Side-chain swaps in a minibinder against a DUF47 family protein

The target was a DUF47 family protein from a Euryarchaeota archaeon. Its site was largely helical, with alanines and leucines bordered by charged residues.

Target sequence: MEGSRRDKINEHLARSASKLALYYEALDVGQVERLKEVLLGKTSLQARRIERRQRDLLRHATDEMVEACVMIGPDKVEKEVREILDKMPEIIVAKDQKKFLLNRLDRIEKEAERLRLKDEQKKLYHCETIAGVAKSVVFWDESLPLFSRLLSSLIE

Starting binder, 90 residues: MKELTSSGERLQVLLQFIYYAHKKGGFRSFKSLEDFDEALEEFKEETGLDDEEFKEIKKFLKDWYKDFRKELKEFFGEDFDEDEEEEEEE

Predicted complex (target, then binder):
Amino acid sequence: MEGSRRDKINEHLARSASKLALYYEALDVGQVERLKEVLLGKTSLQARRIERRQRDLLRHATDEMVEACVMIGPDKVEKEVREILDKMPEIIVAKDQKKFLLNRLDRIEKEAERLRLKDEQKKLYHCETIAGVAKSVVFWDESLPLFSRLLSSLIE
Amino acid sequence: MKELTSSGERLQVLLQFIYYAHKKGGFRSFKSLEDFDEALEEFKEETGLDDEEFKEIKKFLKDWYKDFRKELKEFFGEDFDEDEEEEEEE
């Protein structure tokens, strides 16, 4: 029974990883297209289409992370995110950015109470906020993004 | 020999392989299944596992890549064609 639950959690994490892998491919193409826009001085329809698809891919990866977070428990996932974020070099995540993201996590309980969220809704809000924090770091180019590190940490 | 590693270990290998492939130029750089097989052999060498130990991991990654390749083609192939619908096929 517990093995089956772990298998479902890992399925969500695997689907999240697959969407993230596709997101990285789209990011590389998007960088090339943006370079073309700068060098050629004209708008690329391909660049805009890729940007829209990137948002969709990241949203799907985030949704899978939220599902995993609900099954694992938001307190444990938040703890992992905080540890990873705190240890990230300032070159990757600036000190002010870290404070902003940590403040979002600190405010989860207060915001859930303000919104009068019930038990299930509060849990979902908690997981969505965590995944949103993790997503905010994913756009950093060649660094190890928080999202990818979070996926790795949740296997253990 | 029927069972692979646990689902957690398979996920860990998948994440390691995705990272490895990204550092090697990404999955779009694989022009053929031969390119993928070469990358997979290089990845095996980094794990330090012998052929028998890596056999089930290899099958798992190949199965995953089969599905992933379809998504990759749909995302880039169909999307590019759709964006060109303006004028190219008069």
């Amino acid at each position: 029974m517990e093995g089956s639950r772990r298998d479902k959690i890992n399925e969500h994490l695997a689907r999240s990883a697959s969407k993230l892998a596709l997101y990285y491919e789209a990011l590389d193409v998007g960088q090339v297209e943006r370079l073309k826009e700068v060098l050629l001085g004209k708008t690329s329809l391909q660049a805009r289409r890729i940007e829209r698809r990137q948002r969709d891919l990241l949203r799907h990866a985030t949704d899978e992370m939220v599902e995993a977070c609900v099954m694992i428990g938001p307190d444990k996932v938040e703890k992992e995110v905080r540890e990873i974020l705190d240890k990230m070099p300032e070159i990757i995540v600036a000190k002010d950015q870290k404070k902003f993201l940590l403040n979002r996590l600190d405010r989860i309980e207060k915001e859930a109470e303000r919104l009068r969220l019930k038990d299930e809704q509060k849990k979902l809000y908690h997981c969505e906020t965590i995944a949103g924090v993790a997503k905010s770091v994913v756009f950093w180019d060649e660094s190890l993004p928080l999202f990818s590190r979070l996926l790795s940490s949740l296997i253990e | 020999m029927k069972e692979l590693t646990s689902s957690g270990e398979r996920l860990q290998v998948l994440l390691q392989f995705i990272y490895y492939a990204h550092k090697k130029g990404g999955f779009r750089s694989f022009k053929s299944l031969e390119d993928f097989d070469e990358a997979l052999e290089e990845f095996k060498e980094e794990t330090g596992l012998d052929d028998e130990e890596f056999k089930e991991i290899k099958k798992f990654l190949k199965d995953w890549y089969k599905d992933f390749r379809k998504e990759l083609k749909e995302f880039f192939g169909e999307d590019f064609d759709e964006d060109e619908e303006e004028e190219e096929e008069e």

All structures and outcomes here were predictions, and none was checked by experiment.

At the start, the binder's first helix lay along the target from Asp7 to Tyr24 and also touched its C-terminal end. The following loop met target Glu25, while the third helix covered target Ser18, Leu22 and Ala26. Each trial altered the running best, and its swaps were carried forward only if it scored above that design.

Trial 1. Arg28Phe with Asp79Trp scored level with the starting design. In the binder's loop, Phe28 kept the backbone hydrogen bond to target Glu25 and the packing against Glu25 and Val29. Binder Trp79 traded a salt bridge with target Arg53 for a hydrogen bond to Glu33 and contact with Val29, Gln46, Ile50 and Arg53. Binder Phe75 and Phe76 lost some packing, perhaps cancelling the gain. Neither swap was kept.

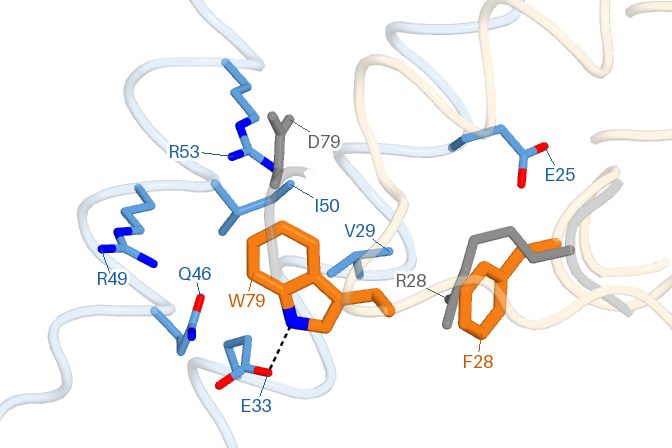
Asp79Trp and Arg28Phe near target Glu25, Val29 and Arg53, with the old binder laid onto the new pose, old side chains gray, new ones orange and target residues blue. Throughout, dashed lines are the polar contacts of just the one model drawn; the description keeps to bonds found in a majority of the models.

Trial 2. Ser6Pro, Gln12Glu and Leu15Phe together scored above the starting design and became the running best. The pose shifted, and binder position 15 left target Leu151 and Ser152 to set its new ring against Ala17, Leu144 and Ser148. Binder Glu12 formed a salt bridge with target Arg149, while Pro6 had no lasting partner. Aromatic packing and charge pairing along the first helix were both plausible benefits, but could not be separated.

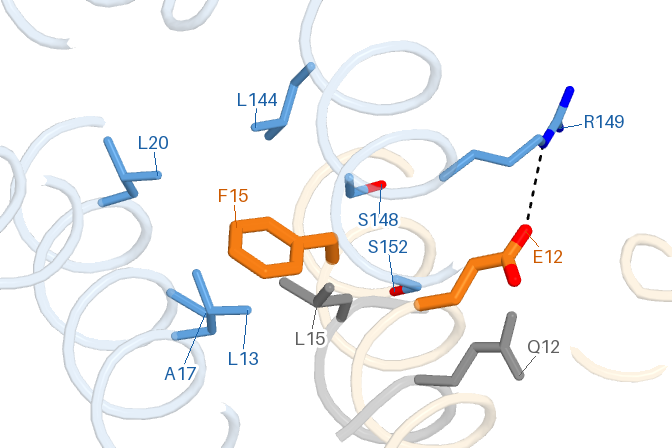
Leu15Phe and Gln12Glu, with target Ala17, Leu144, Ser148 and Arg149.

Trial 3. Ile18Val with Arg28His scored below the running best. On the first helix, the shorter Val18 kept target Ala21 but lost Ala17. Binder His28 retained the backbone bond to target Glu25 and replaced packing on that residue with another hydrogen bond. The salt bridge from binder Glu12 to target Arg149 also disappeared. Either swap could have caused the decline.

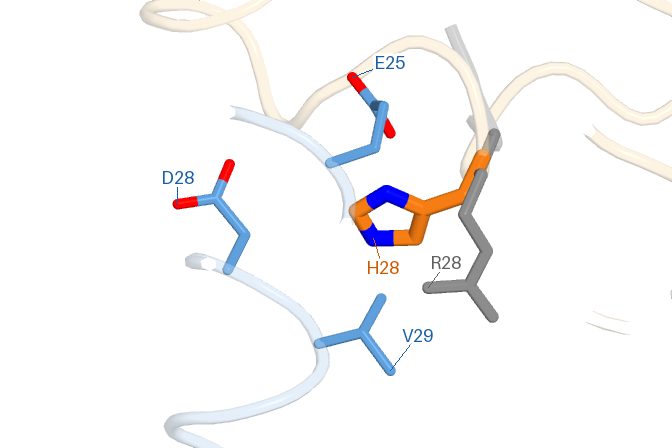
Arg28His beside target Glu25, Asp28 and Val29.

Trial 4. Paired with Glu3Lys, Ile18Val scored above the running best, and both swaps were kept. Binder Val18 lay against target Ala21 and Tyr24, where isoleucine had met Ala17 and Ala21. Binder position 3 made no steady contact with either charge. Valine was evidently acceptable, which cast suspicion on the histidine in trial 3, although an indirect benefit from the lysine remained possible.

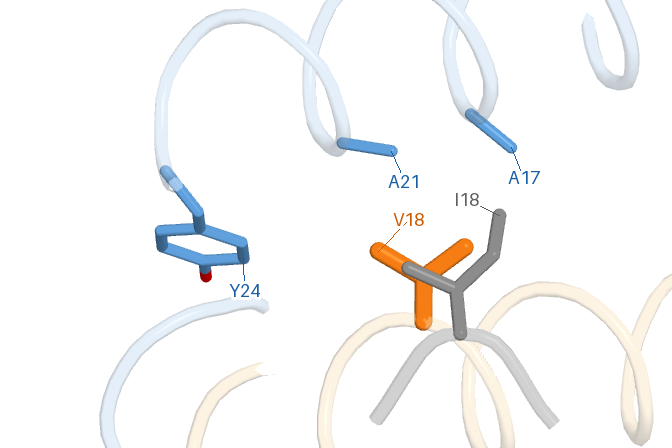
Ile18Val with target Ala17, Ala21 and Tyr24.

Trial 5. The combination of Arg28Lys and Glu71Tyr scored far below the running best. Binder Lys28 gained a salt bridge to target Glu25. On the third helix, Tyr71 touched target Ser18 and Leu22 but, being neutral, could not preserve glutamate's salt bridge to Lys19. Losing that pair, or arginine's broader contact in the loop, may have outweighed the new bridge.

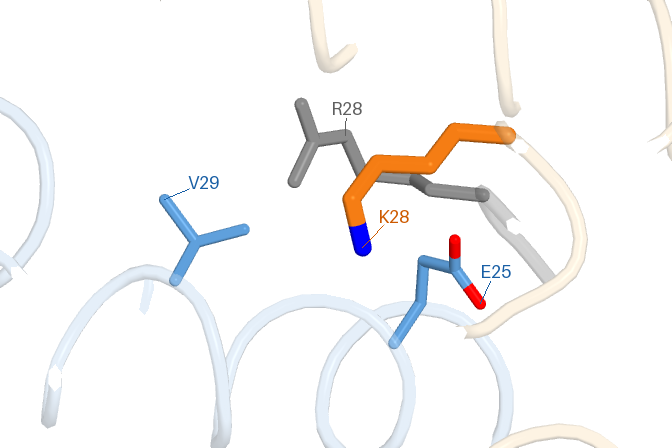
Arg28Lys beside target Glu25 and Val29.

Trial 6. Phe15Glu with Glu87Phe scored far below the running best. In a shifted pose, binder Glu15 abandoned target Leu13 and Ala17 and hydrogen-bonded to the backbone of Leu146, Phe147 and Ser148. Position 87, on the binder's fourth helix, lost only a glancing contact with target Leu45. The new bonds probably did not repay the cost of removing a hydrophobic ring and drawing a charge out of water.

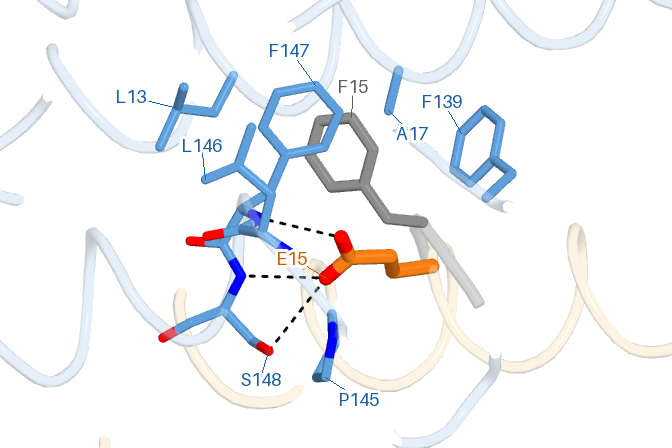
Phe15Glu with target Leu13, Ala17, Phe139 and Pro145 through Ser148.

Trial 7. With Val18Met and Glu90Trp, the design scored far below the running best. Binder Met18 reached target Ala17 but gave up Ala21 and Tyr24, and neighboring binder Leu14 lost its own contact with that Ala17. The binder's last residue had no steady partner before or after. The likelier problem was a long, flexible side chain where a compact one had fitted.

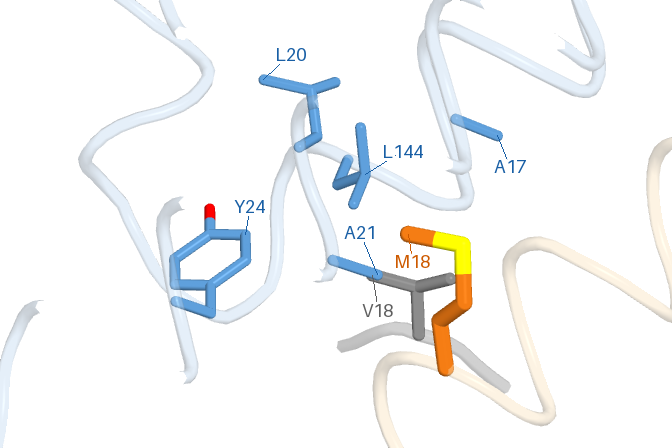
Val18Met among target Ala17, Leu20, Ala21 and Tyr24.

Trial 8. Ser7Ile, Phe68Arg and Glu86Lys scored far below the running best, and the binder could not be placed reliably. Previously, binder Phe68 had covered target Ser18, Ala21 and Leu22, binder Glu86 had met target Arg149's fellow arginine, Arg49, and binder Ser7 had grazed target Arg6 and Asn10. A charge on the mostly nonpolar patch, or lysine beside arginine, could each have been disruptive.

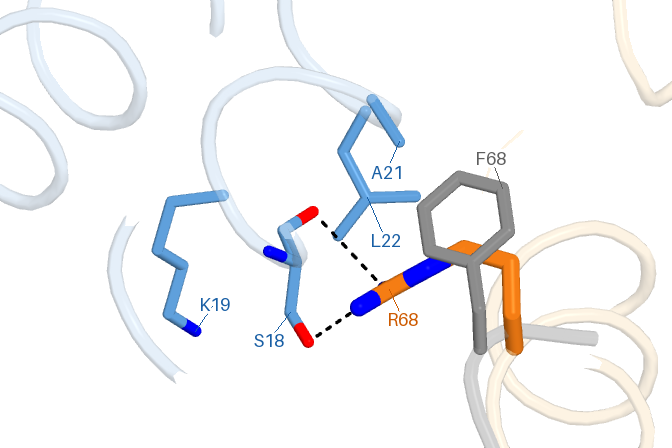
Phe68Arg with target Ser18, Lys19, Ala21 and Leu22.

Trial 9. Two reversions, Glu12Gln and Phe15Leu, scored below the running best. The binder moved, and its Gln12 only brushed target Ser152 and Ile155, with the salt bridge to Arg149 gone. Binder Leu15 kept target Ala17 but exchanged Leu13 for Leu151. Leucine preserved hydrophobic character, so ring shape may have mattered, though the lost charge was an equally available explanation.

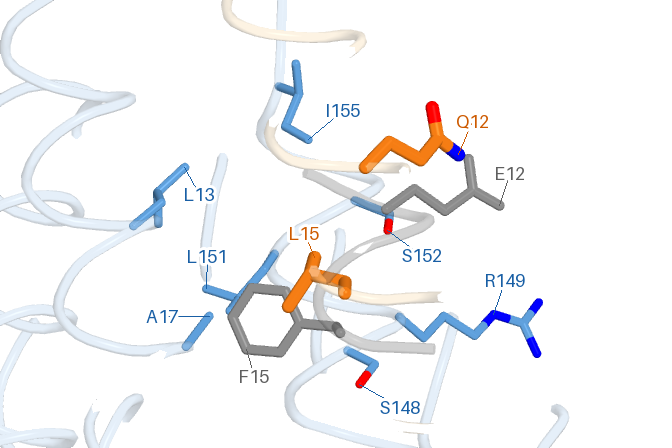
Phe15Leu and Glu12Gln near target Leu13, Ala17, Arg149 and Leu151.

Trial 10. Leu72Trp alone scored far below the running best. Leucine on the binder's third helix had rested against target Leu22 and Glu25, whereas tryptophan touched only Glu25. The large indole apparently could not settle against the target leucine, so a bigger hydrophobic residue delivered less useful packing.

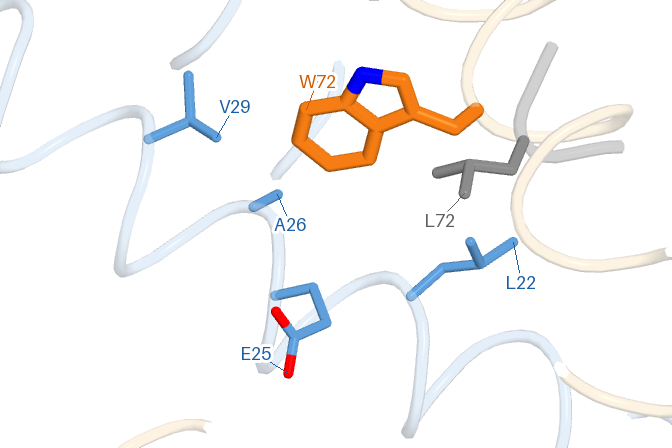
Leu72Trp with target Leu22, Glu25, Ala26 and Val29.

Trial 11. Lys2Glu with Arg28Tyr scored below the running best. Binder Tyr28 still touched target Val29 but lost both the packing and the backbone hydrogen bond at Glu25. Binder position 2 lost a faint contact with target Arg149. The loop's bond seemed the greater loss, and illustrated how a backbone interaction can vanish when only side chains are exchanged.

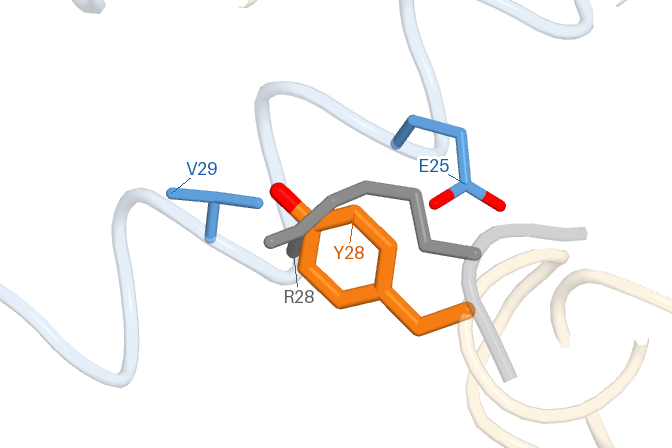
Arg28Tyr beside target Glu25 and Val29.

Trial 12. The single swap Leu11Met scored above the running best and was kept. On the first helix, Met11 retained target Asn10 and Leu13 but not Ala14. Binder Tyr19 moved from target Asp141 to Tyr24, while binder Phe76 and Phe80 lost some packing. Unbranched methionine may have let the helix settle better, but the contacts alone did not explain the gain.

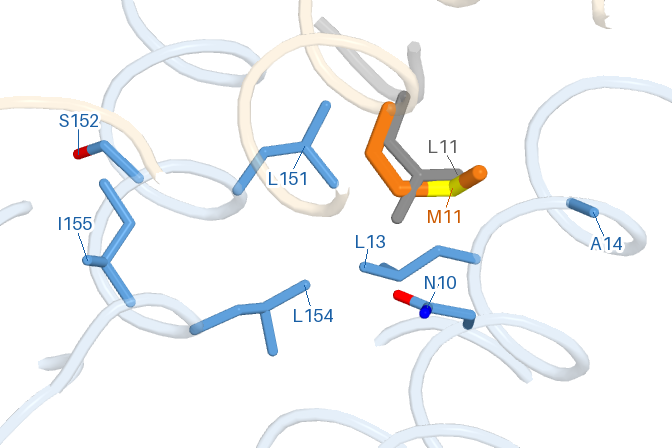
Leu11Met near target Asn10, Leu13, Ala14 and Ile155.

Trial 13. Val18Phe and Phe68Trp together scored far below the running best, leaving no trustworthy pose. Both binder positions had pressed on target Ala21, one from the first helix and one from the third. Enlarging two side chains that converged on one spot probably overcrowded it, though neither swap was tested alone.

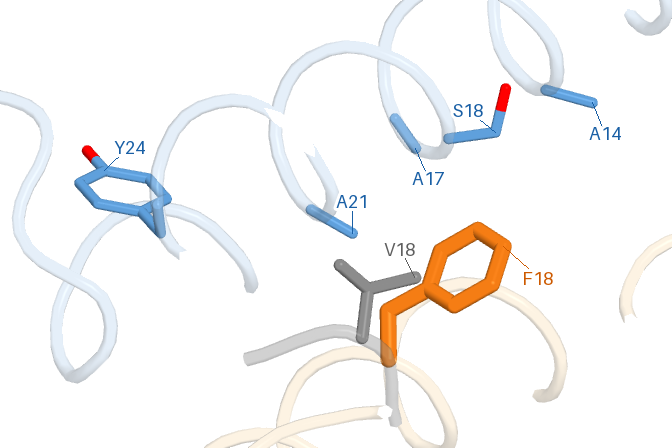
Val18Phe with target Ala17, Ser18, Ala21 and Tyr24.

Trial 14. Glu12Gln with Val13Ala scored above the running best, and both were carried forward. By this stage binder Glu12 had no steady partner, and the glutamine replacing it lay against target Arg149. Binder position 13 stayed out of contact, while binder Met11 picked up target Ala14. A charge at position 12 was thus dispensable here, suggesting that Phe15Leu had been the costlier swap in trial 9.

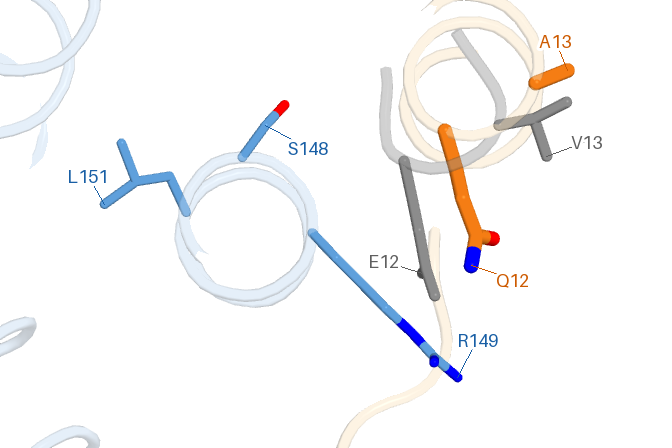
Glu12Gln and Val13Ala, with target Ser148, Arg149 and Leu151.

Trial 15. The pair Leu4Phe and Asp67Asn scored below the running best. Leu4, in the binder's opening loop, had lain against target Ser152 and Ser153, and phenylalanine held neither. Binder Gln12 also slipped from target Arg149 to Ser152. Since binder position 67 had no steady contact in either form, loosening of the loop was the likelier cause.

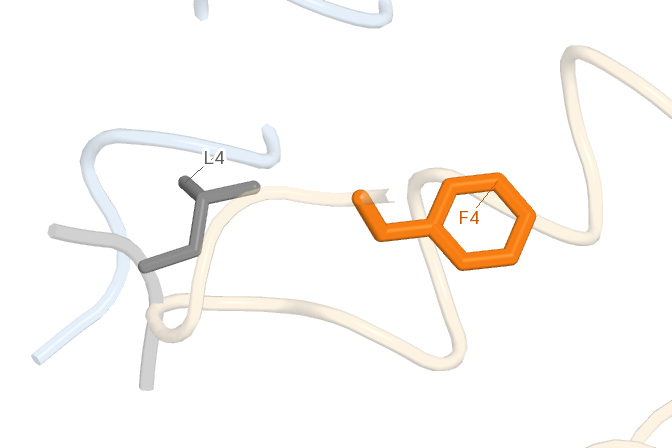
Leu4Phe, with the old binder laid onto the new pose and no target residue near enough to draw.

Trial 16. Restoring two original residues, Met11Leu and Val18Ile scored below the running best. Binder Leu11 lost target Ala14, whereas binder Ile18 added target Ala17 to Ala21 and Tyr24. Meanwhile, binder Leu14 and Tyr19 parted from target Ala14 and Tyr24, respectively. Even conservative swaps appeared to disturb their neighbors along the helix, and the outcome agreed with trials 4 and 12.

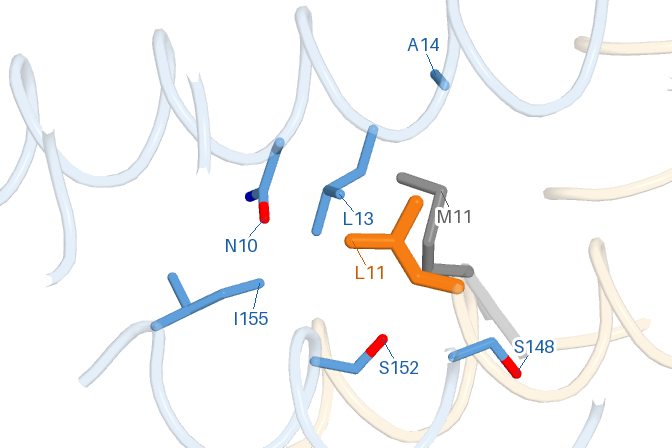
Met11Leu near target Asn10, Leu13, Ala14 and Ser152.

Trial 17. Trp64Val with Leu72Lys scored far below the running best, and no dependable arrangement emerged. Binder Trp64 had hydrogen-bonded to target Ser18 and covered Ala21, while binder Leu72 had met target Leu22. Valine's side chain could not supply that bond, and lysine brought a charge to a hydrophobic contact. Either might have unseated the third helix.

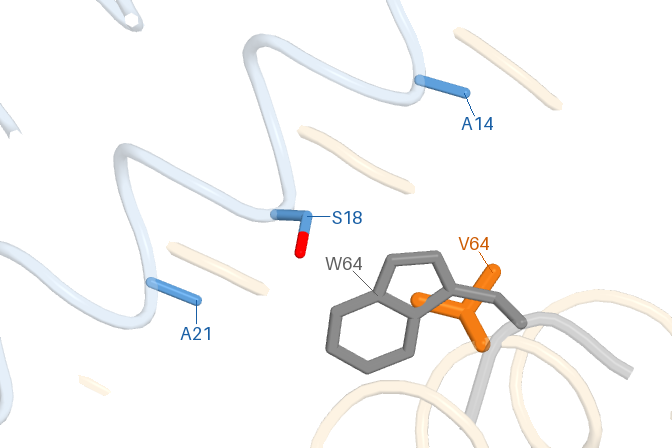
Trp64Val with target Ala14, Ser18 and Ala21.

Trial 18. Phe15Leu with Phe68Tyr scored far below the running best, and the binder's placement became uncertain. Binder Phe15 had by now nestled among target Leu13, Ser16, Ala17, Leu20, Met65, Pro145 and Ser148, a pocket that leucine would probably underfill. Binder Tyr68 added a hydroxyl to the ring that had covered target Ala21 and Leu22, where it may have lacked a partner. The two effects were not separated.

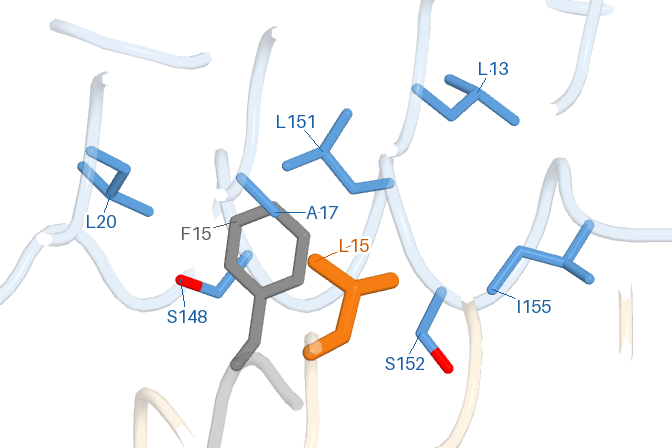
Phe15Leu among target Leu13, Ala17, Leu20 and Ser148.

The best design overall came from trial 14. It carried Glu3Lys, Ser6Pro, Leu11Met, Val13Ala, Leu15Phe and Ile18Val, scored far above the start, and had a confidently predicted interface.

Final sequence: MKKLTPSGERMQALFQFVYYAHKKGGFRSFKSLEDFDEALEEFKEETGLDDEEFKEIKKFLKDWYKDFRKELKEFFGEDFDEDEEEEEEE

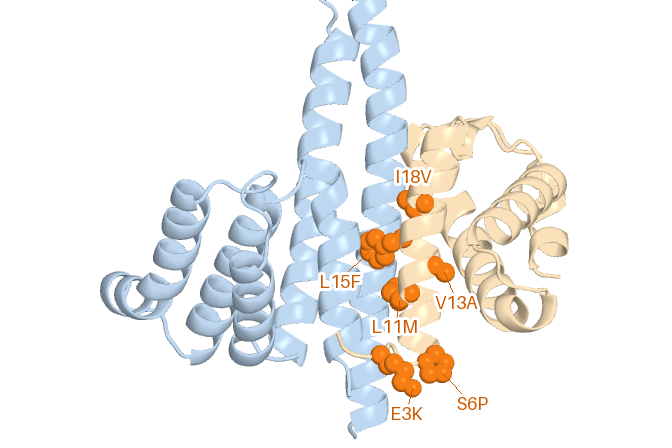
The final complex, with the target pale blue, the binder pale orange and side chains that differ from the start as orange spheres.

The predictions favored a binder that flanked the target's Leu13 to Ala26 stretch with closely sized hydrophobic side chains. On the binder's first helix, this meant flexible methionine at 11, phenylalanine at 15 in the pocket around target Ala17, and compact valine at 18 against target Ala21 and Tyr24. Neutral glutamine sufficed at 12. In the binder's loops, the favored design kept Leu4 beside the target's C-terminal serines, and Phe27 and Arg28 with backbone hydrogen bonds to target Glu25.

On the third helix, the predictions favored the original residues: Trp64 bonded to target Ser18, Phe68 and Leu72 against target Leu22, and Glu71 paired with target Lys19. Binder Phe75 and Phe76 extended this surface but were never varied. Only binder positions 11 and 72 were tested singly, so the other preferences were inferred from combined swaps. The changes to avoid, for predicted binding, were extra bulk at 18, 68 or 72, charge at 15, 68 or 72, loss of the ring at 15, and any swap that released the loop from target Glu25.